A tyrosine on a beta strand, with hydrophobic and acidic residues around it, marks this site on an LSM domain-containing protein from Microbacterium. The binder is an antibody Fv. All structures and outcomes here are computed predictions, and none comes from an experiment.

Target: MGAFRKVLLLRTVIVNLTDGSSISGVLYRDPGNLIVLKNATYFEPGAEPAPLDGDTVIDRAQVLFVQAP

Starting design: VH: QVQLVQSGAEVKKPGSSVKVSCKASGGLLSGGNLSWVRQAPGQGLEWMGWIIPAYDVTNYAQKFQGRVIITADESSNTAYMELNSLKSEDTAVYYCAKLPRVVDILSRSSKRRESDIWGQGTMVTVSS VL: DIVLTQTPLSLPVSLGDQASISCRSSQSIVTLFGIEYLHWYLQKPGQSPKLLIYKASNRYSGVPDRFSGSGSGTDFTLKISRVEAEDLGVYFCSQNDPRNVYTFGAGTKLELK

In silico complex, binder last:
Amino acid sequence: MGAFRKVLLLRTVIVNLTDGSSISGVLYRDPGNLIVLKNATYFEPGAEPAPLDGDTVIDRAQVLFVQAP
Amino acid sequence: QVQLVQSGAEVKKPGSSVKVSCKASGGLLSGGNLSWVRQAPGQGLEWMGWIIPAYDVTNYAQKFQGRVIITADESSNTAYMELNSLKSEDTAVYYCAKLPRVVDILSRSSKRRESDIWGQGTMVTVSS
Amino acid sequence: DIVLTQTPLSLPVSLGDQASISCRSSQSIVTLFGIEYLHWYLQKPGQSPKLLIYKASNRYSGVPDRFSGSGSGTDFTLKISRVEAEDLGVYFCSQNDPRNVYTFGAGTKLELK
């Protein structure tokens, strides 16, 4: 995910997780093993989309792939 | 509300293949990931892999890499596990299941329910 | 792969006894955000496993409060305060990592003396 992360900074992205859920938000930082989103929304199958307060920090180990709509 | 209903028991010869089906009812298969787990008679549980049907993405346990193929058909709301080159030690009950998930994020919480949904199991017997 | 070692493998009890089952992981299973995805299941004869405890100490929906989970790092314990007949069967611990790779302990058979 190295060089593509720099291209995606400050864009709205969808981060797809290994459990099949996803998080959309503005890619604010990606320090080391982390991805930081602002204005994030969590999408879990079978549930209403859930806005996430503040910054959302994601363990990169859980990331399946990232999309830029 | 989702139930997982599996295909019936099978008797197979060594060297052959088996394909077990797992149909979701009362809900959609494509919500999240789906695992396959087996249990040899009198033995413990062994995770084989998962599929995320919405993206057709799989992850296989190292032990089964190269022998297992997990697929899903969203139009029939059914997942499949195919195990090739069968040996007698592959005799087991095979389960499809929605297991507890890691969601490793730091944020103000969303409400999230843990998954514990298992198919009824499919006995596969490998004998000459 | 992370190996889970359960002890004992067989636990004979009388109804009403307290029971205690240990699960030890080959390495720490604490995630980046301090969560341990260590789960306990009960499997009765002829049935699929049923979840009892998730994330070390949380009881799953419908599980009686006589079941409790504890532990951290590498050492985890399931306790049953007063064993009832419906509690008999095989108990498994399980863990999964951020890639949702699962492993299971070998099981502990809870049976009558």

Numbering is sequential along each chain. Binder residues carry HC (heavy chain) or LC (light chain), and unprefixed residues are the target's. Each variant is compared with the baseline, the best design so far.

## Variant 1

What does HC p.Val103Leu do in CDR-H3?

Result: The modelled interaction gets stronger, and this becomes the baseline. Valine touches Asp19 and Tyr42, whereas leucine rests on Tyr42 alone. The longer side chain may fit the aromatic ring better.

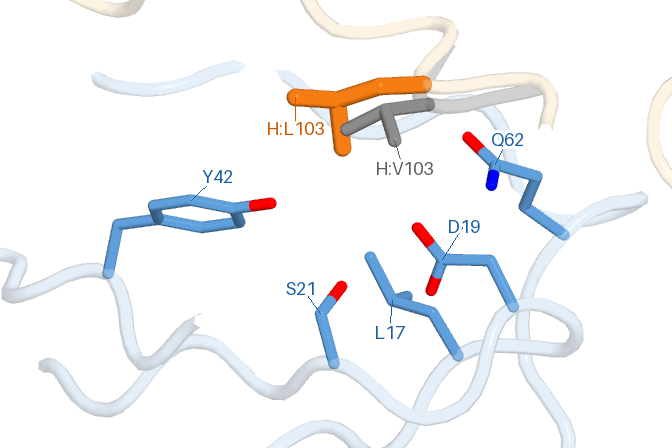
HC p.Val103Leu, with the old side chain gray, the new one orange and target residues, including Asp19 and Tyr42, blue. Only one of the repeated predictions is pictured each time, with dashes for its possible hydrogen bonds; a bond that most other predictions lack is treated as absent in the text.

## Variant 2

How does HC p.Tyr55Lys fare in CDR-H2?

Result: The prediction is about level, so the baseline stays. Lysine keeps tyrosine's hydrogen bond to Asn16 and its packing against Asn16 and Phe65, suggesting that a ring is optional here.

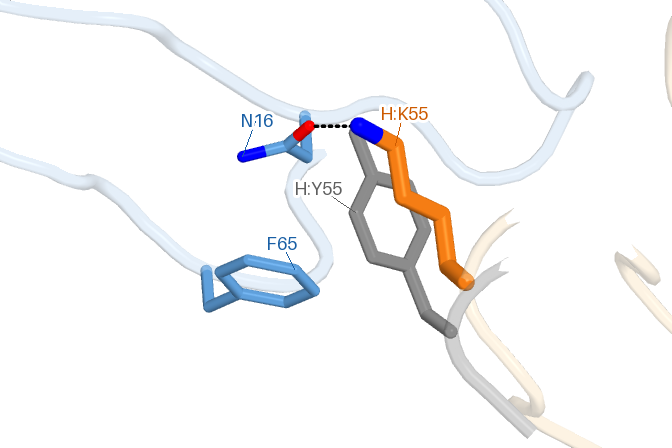
HC p.Tyr55Lys beside Asn16 and Phe65.

## Variant 3

What follows from HC p.Gly32Met in CDR-H1?

Result: The edit is expected to reduce affinity and is dropped. Glycine grazes Asp19, Gly20 and Pro45, while methionine finds no lasting partner. There may be little room for a side chain.

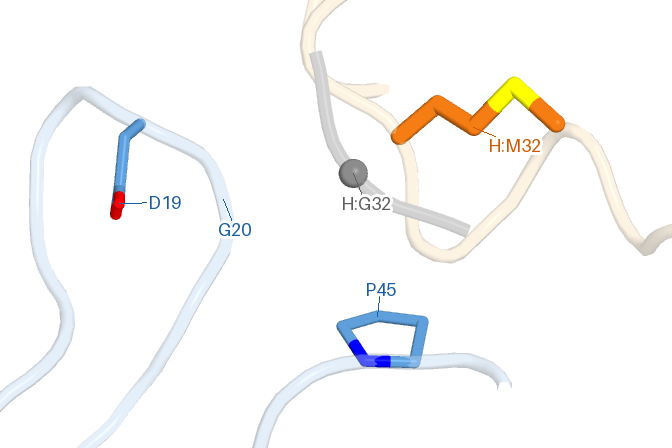
HC p.Gly32Met with Asp19, Gly20 and Pro45.

## Variant 4

What happens with HC p.Gly31Ala/p.Ala54Arg/p.Leu106Ile/p.Arg108Pro, spanning all three HC loops?

Result: The variant comes out ahead in the prediction, and all four edits carry forward. HC Pro108 settles against Asp53, which arginine only brushes, and HC Ile106 retains the backbone hydrogen bond to Val57. HC Ala31 and HC Arg54 make no steady contact. Proline may stiffen the loop, but no single edit can be credited.

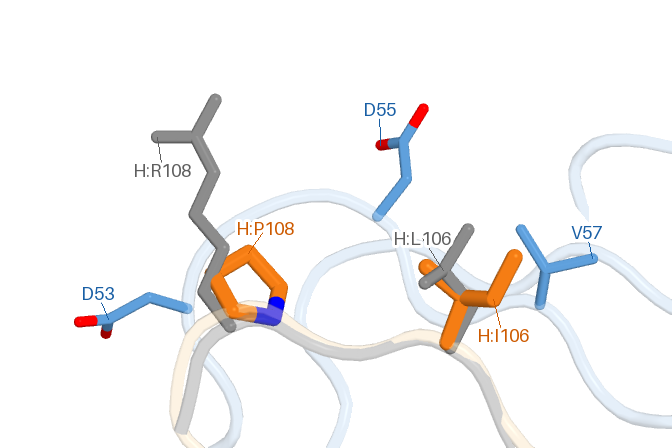
HC p.Leu106Ile/p.Arg108Pro near Asp53, Asp55 and Val57.

## Variant 5

Does LC p.Leu32Gln in CDR-L1 change the prediction?

Result: Hardly, and the baseline stands. Leucine lies against the target's Asn33 and Asp59. Glutamine hydrogen-bonds to that asparagine and touches Leu34 and Asp59, apparently an even trade.

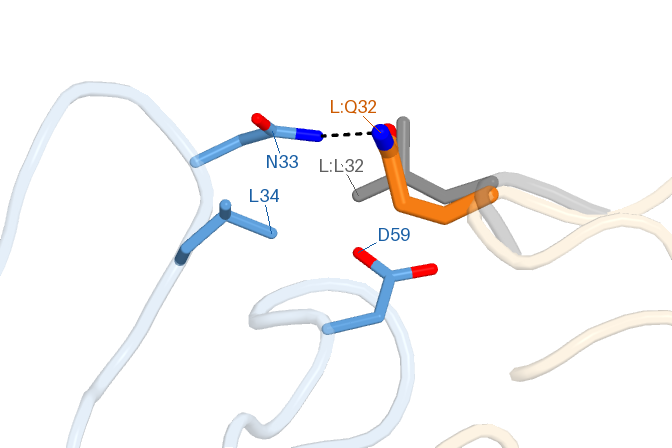
LC p.Leu32Gln with the target's Asn33, Leu34 and Asp59.

## Variant 6

What is the effect of HC p.Asp104Pro in CDR-H3?

Result: The modelled interaction gets weaker, so aspartate stays. Despite sitting near the like-charged Asp59, it makes backbone hydrogen bonds with Asp59 and Gln62. Proline instead meets Leu17, Ile23 and Tyr42, while HC Leu103 loses Tyr42 and HC Ile105 loses Ile23 and Ile58. Rigid and lacking a backbone NH, proline probably reshapes the loop.

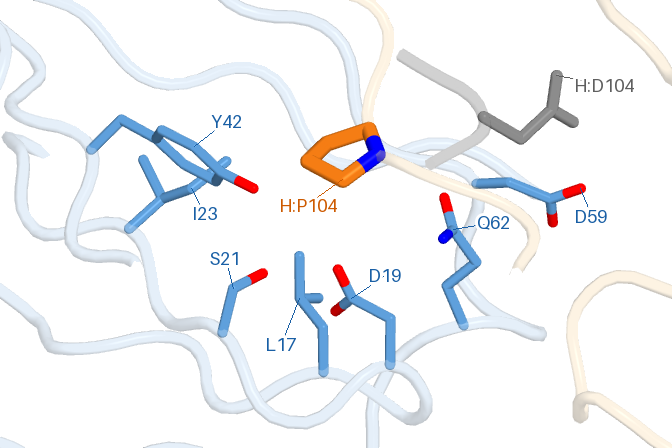
HC p.Asp104Pro among Leu17, Ile23, Tyr42, Asp59 and Gln62.

## Variant 7

How does CDR-H1 respond to HC p.Gly32Val?

Result: The variant falls behind in the prediction and is set aside. Like methionine, valine gives up glycine's light contacts and makes no steady ones. Two different shapes losing suggests that glycine's smallness or backbone freedom matters.

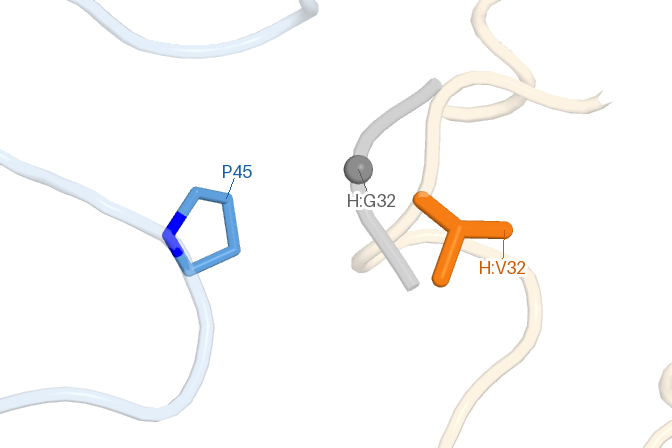
HC p.Gly32Val near Pro45.

## Variant 8

What comes of HC p.Ser30Thr/p.Ile52Val/p.Ile105Arg with LC p.Pro98Arg?

Result: The set is expected to reduce affinity sharply and is discarded. In CDR-H3, HC Arg105 touches Leu52 in place of isoleucine's Ile23 and Ile58. HC Val52 keeps Gly20 but loses Thr18, and HC Thr30 stays peripheral. In CDR-L3, LC Arg98 gains a salt bridge to Asp59 but leaves Gln62. Replacing a hydrophobic anchor with a charge is a plausible cost, though not isolated.

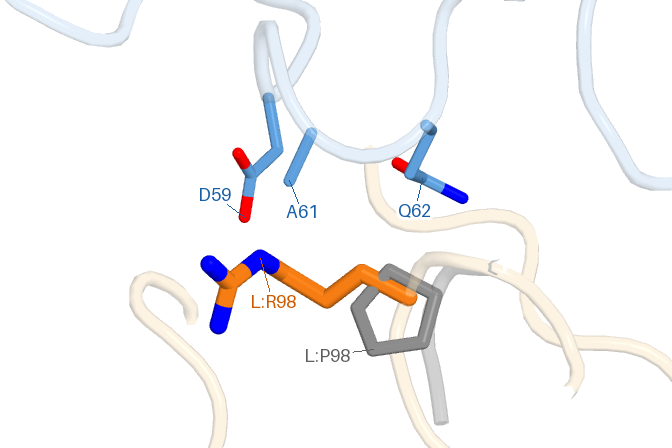
LC p.Pro98Arg beside Asp59, Ala61 and Gln62.

## Variant 9

Where does HC p.Ser30Asp/p.Asp104Ala with LC p.Leu32Pro land?

Result: Far behind in the prediction, leaving the baseline unchanged. HC Ala104 exchanges Asp59 and Gln62 for Leu17 and a backbone bond to Asp19, and its neighbours shift, again suggesting a rearranged CDR-H3. LC Pro32 loses the target's Asn33, while HC Asp30 only skims Pro45.

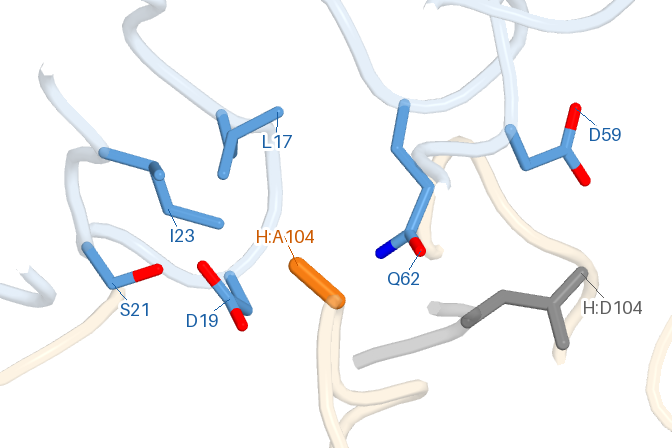
HC p.Asp104Ala with Leu17, Asp19, Asp59 and Gln62.

## Variant 10

What about HC p.Leu103His with LC p.Phe33His/p.Pro98Gln?

Result: The modelled interaction gets much weaker, and none is kept. In CDR-L1, LC Phe33 covers Leu34, Val57, Ile58 and Asp59, whereas histidine scarcely reaches Val57. HC His103 still meets Tyr42, and LC Gln98 adds Asp59 to proline's contacts. The lost phenylalanine packing is therefore a likely contributor.

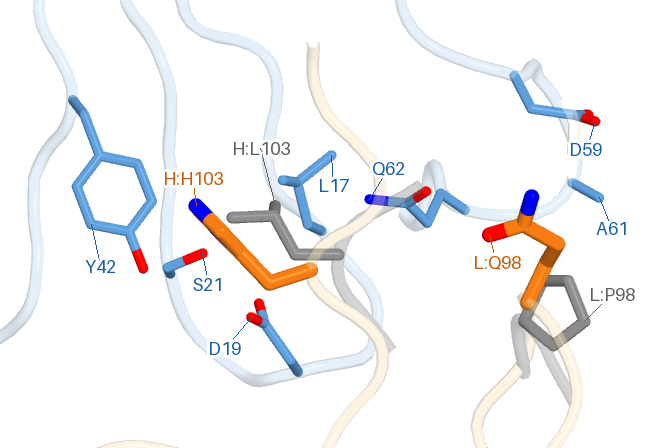
LC p.Pro98Gln and HC p.Leu103His with Tyr42, Asp59, Ala61 and Gln62.

## Variant 11

What does HC p.Ser109Pro do in CDR-H3?

Result: Predicted affinity is about the same, and serine remains. Serine hydrogen-bonds to the Asp53 backbone, while proline leans on Tyr42 and Leu52. The new hydrophobic packing may offset the lost polar contact.

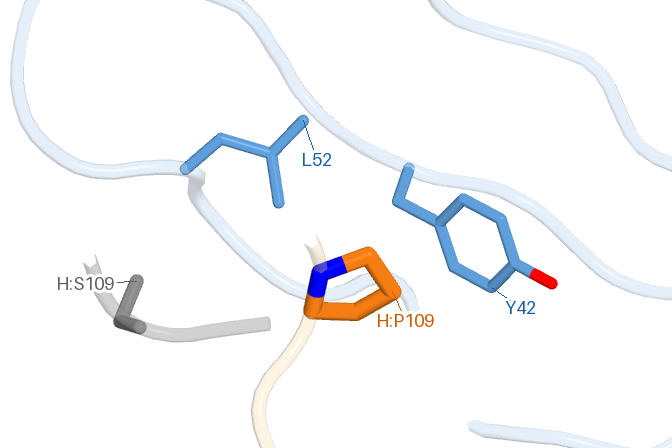
HC p.Ser109Pro near Tyr42 and Leu52, with the old binder laid onto the new pose.

## Variant 12

How does HC p.Leu103Ile/p.Asp104Gly/p.Ile105Leu/p.Arg112Tyr, all in CDR-H3, compare?

Result: It comes out far behind in the prediction and is dropped. HC Arg112 forms salt bridges with Asp19 and Glu44 and a hydrogen bond to Tyr42, and tyrosine replaces none of them. HC Ile103 loses Tyr42, HC Gly104 loses Asp59, and HC Leu105 swaps Ile58 for Tyr42. Lost charge pairing and altered packing may both count.

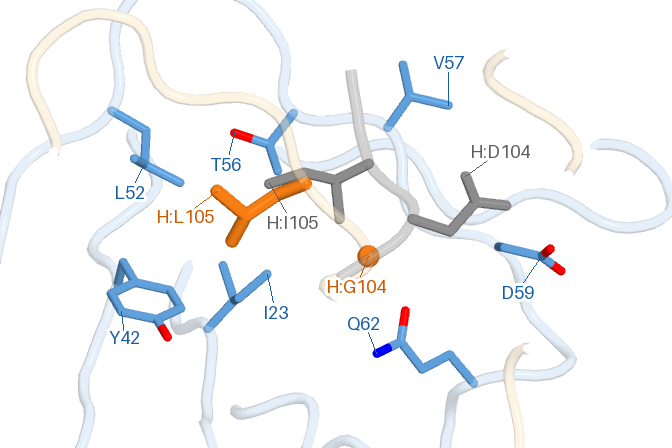
HC p.Asp104Gly/p.Ile105Leu with Ile23, Tyr42, Asp59 and Gln62.

## Variant 13

What follows from HC p.Tyr55His/p.Ser110Phe with LC p.Phe33Tyr?

Result: Together they are expected to enhance affinity, giving a new baseline. In CDR-H3, where serine just reaches Leu52, HC Phe110 covers Tyr42, Ala50 and Leu52, a patch suited to a nonpolar ring. LC Tyr33 packs less widely than phenylalanine but hydrogen-bonds to the Val57 backbone. HC His55 keeps the Asn16 bond and Phe65 contact.

Elsewhere, HC Arg54 gains hydrogen bonds to Gly20 and Ser22, and HC Asp104 parts from Asp59, shedding both a backbone bond and a like-charge encounter. The share owed to each edit is unknown.

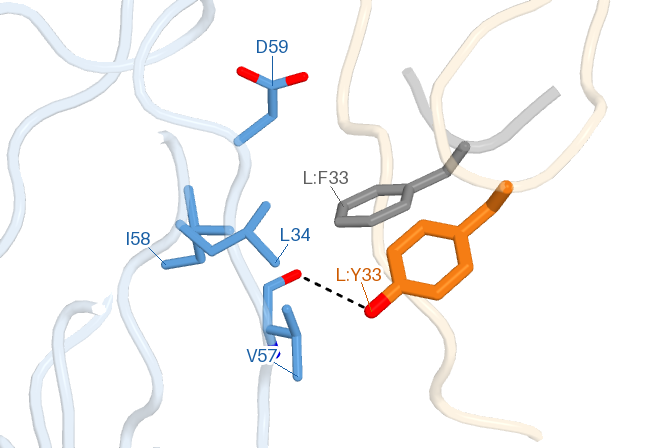
LC p.Phe33Tyr beside Leu34, Val57, Ile58 and Asp59.

## Variant 14

What if HC p.Pro108Arg restores the starting residue in CDR-H3?

Result: The modelled interaction is essentially unchanged, so proline stays. Both touch Asp53, and arginine adds a salt bridge and a backbone hydrogen bond to it. The contacts do not explain why these bring no gain.

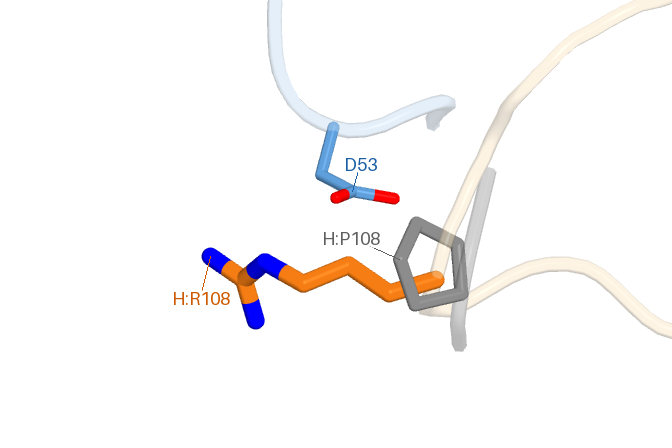
HC p.Pro108Arg next to Asp53.

## Variant 15

How does CDR-H3 take HC p.Arg101Asn/p.Ser107Arg/p.Phe110Tyr?

Result: The edits are expected to reduce affinity and are not kept. HC Asn101 still touches Asp19 but lacks arginine's bond to that backbone and its salt bridge to Glu44. HC Arg107 gives up serine's hold on Leu52 and Asp53, and HC Tyr110 loses Leu52. Any of these could contribute.

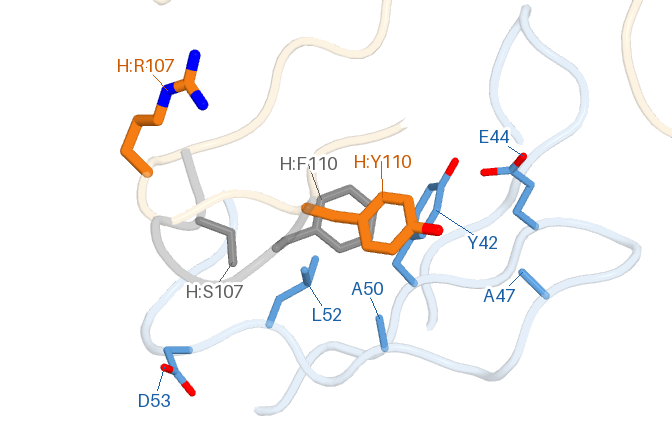
HC p.Ser107Arg/p.Phe110Tyr with Tyr42, Ala50, Leu52 and Asp53.

## Variant 16

What is the effect of HC p.Trp50Glu in CDR-H2?

Result: The modelled interaction gets far weaker, and tryptophan stays. It only brushes Thr18 and Leu64, and glutamate makes no steady contact. However, HC Ile52 also loses Gly20, HC Phe110 loses Ala50, and LC Asn100 loses its bond to Thr18. The large ring probably supports the surrounding loops.

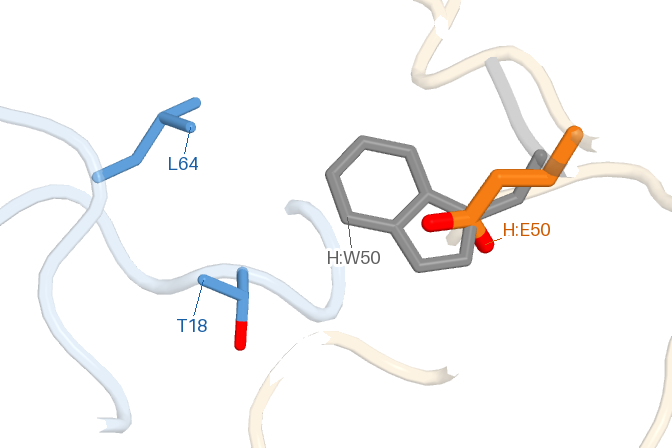
HC p.Trp50Glu near Thr18 and Leu64.

## Variant 17

Where does HC p.His55Tyr/p.Arg101Gln/p.Ser109Lys finish?

Result: Behind in the prediction, so the baseline holds. HC Tyr55 keeps the Asn16 bond and Phe65 contact, but HC Lys109 forfeits serine's hydrogen bonds with Asp53. HC Gln101, like asparagine earlier, loses the Glu44 salt bridge and Asp19 backbone bond. This hints at a need for arginine, although neither variant tests it alone.

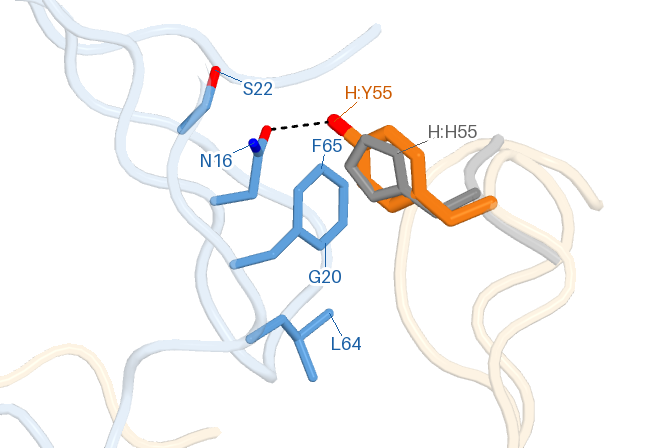
HC p.His55Tyr with Asn16 and Phe65.

## Variant 18

What happens with HC p.Leu103Trp/p.Ser107His/p.Pro108Tyr/p.Phe110Ile in CDR-H3?

Result: The modelled interaction gets weaker, and the variant is set aside. HC Trp103 keeps Tyr42 and HC His107 adds a bond to Thr56. However, HC Tyr108 leaves Asp53, HC Ile110 holds only Leu52, and HC Asp104 loses its backbone bond to Gln62. Reduced cover of Tyr42 and Ala50 may be part of the cost.

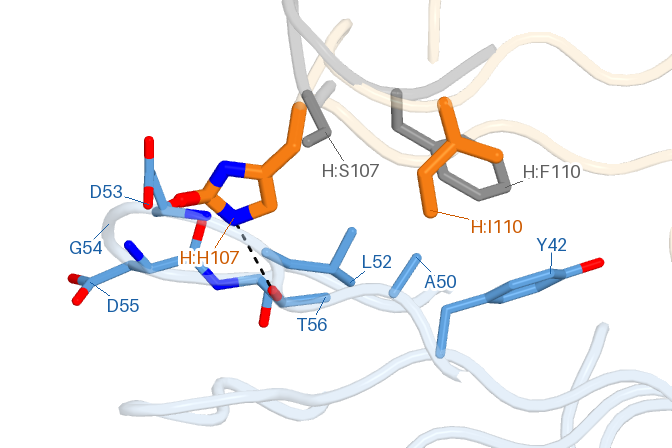
HC p.Ser107His/p.Phe110Ile among Tyr42, Ala50, Leu52, Asp53 and Thr56.

## The final design

Variant 13 is the best overall, combining its edits with those of variants 1 and 4. It comes out far ahead of the start in the prediction, and its interface is modelled with confidence.

Final design: VH: QVQLVQSGAEVKKPGSSVKVSCKASGGLLSAGNLSWVRQAPGQGLEWMGWIIPRHDVTNYAQKFQGRVIITADESSNTAYMELNSLKSEDTAVYYCAKLPRVLDIISPSFKRRESDIWGQGTMVTVSS VL: DIVLTQTPLSLPVSLGDQASISCRSSQSIVTLYGIEYLHWYLQKPGQSPKLLIYKASNRYSGVPDRFSGSGSGTDFTLKISRVEAEDLGVYFCSQNDPRNVYTFGAGTKLELK

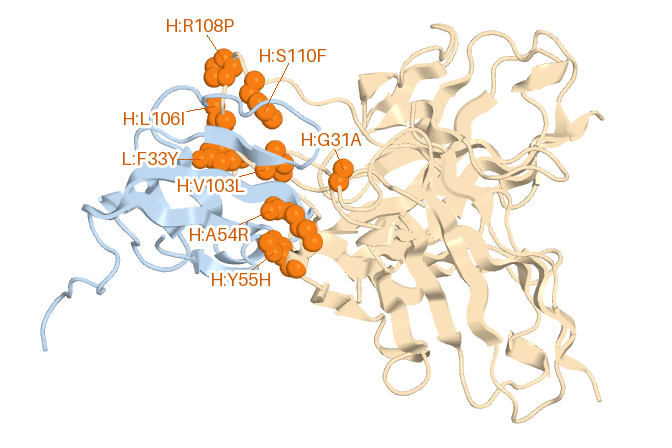
The final complex, with the target pale blue, the binder pale orange and side chains that differ from the start as orange spheres.

## What does this target want from a binder?

The predictions favor a CDR-H3 that pairs hydrophobic packing with well-placed polar groups. HC Leu103, HC Ile105 and HC Phe110 cover the surface around Ile23, Tyr42 and Leu52. HC Arg101 and HC Arg112 meet acidic Asp19 and Glu44, while HC Ser107 and HC Ser109 hydrogen-bond to Asp53. Outside that loop, the models favor a large aromatic at LC 33 against Val57. Most of these preferences are inferred from combined edits.

Single edits support leucine over valine at HC 103 and keeping HC Gly32, HC Trp50 and HC Asp104, while HC 55, HC 108, HC 109 and LC 32 show some tolerance. The predictions disfavor bulk at HC 32, an acid at HC 50, proline at HC 104 and, less certainly, a charge at HC 105 or removal of the arginines facing Asp19 and Glu44.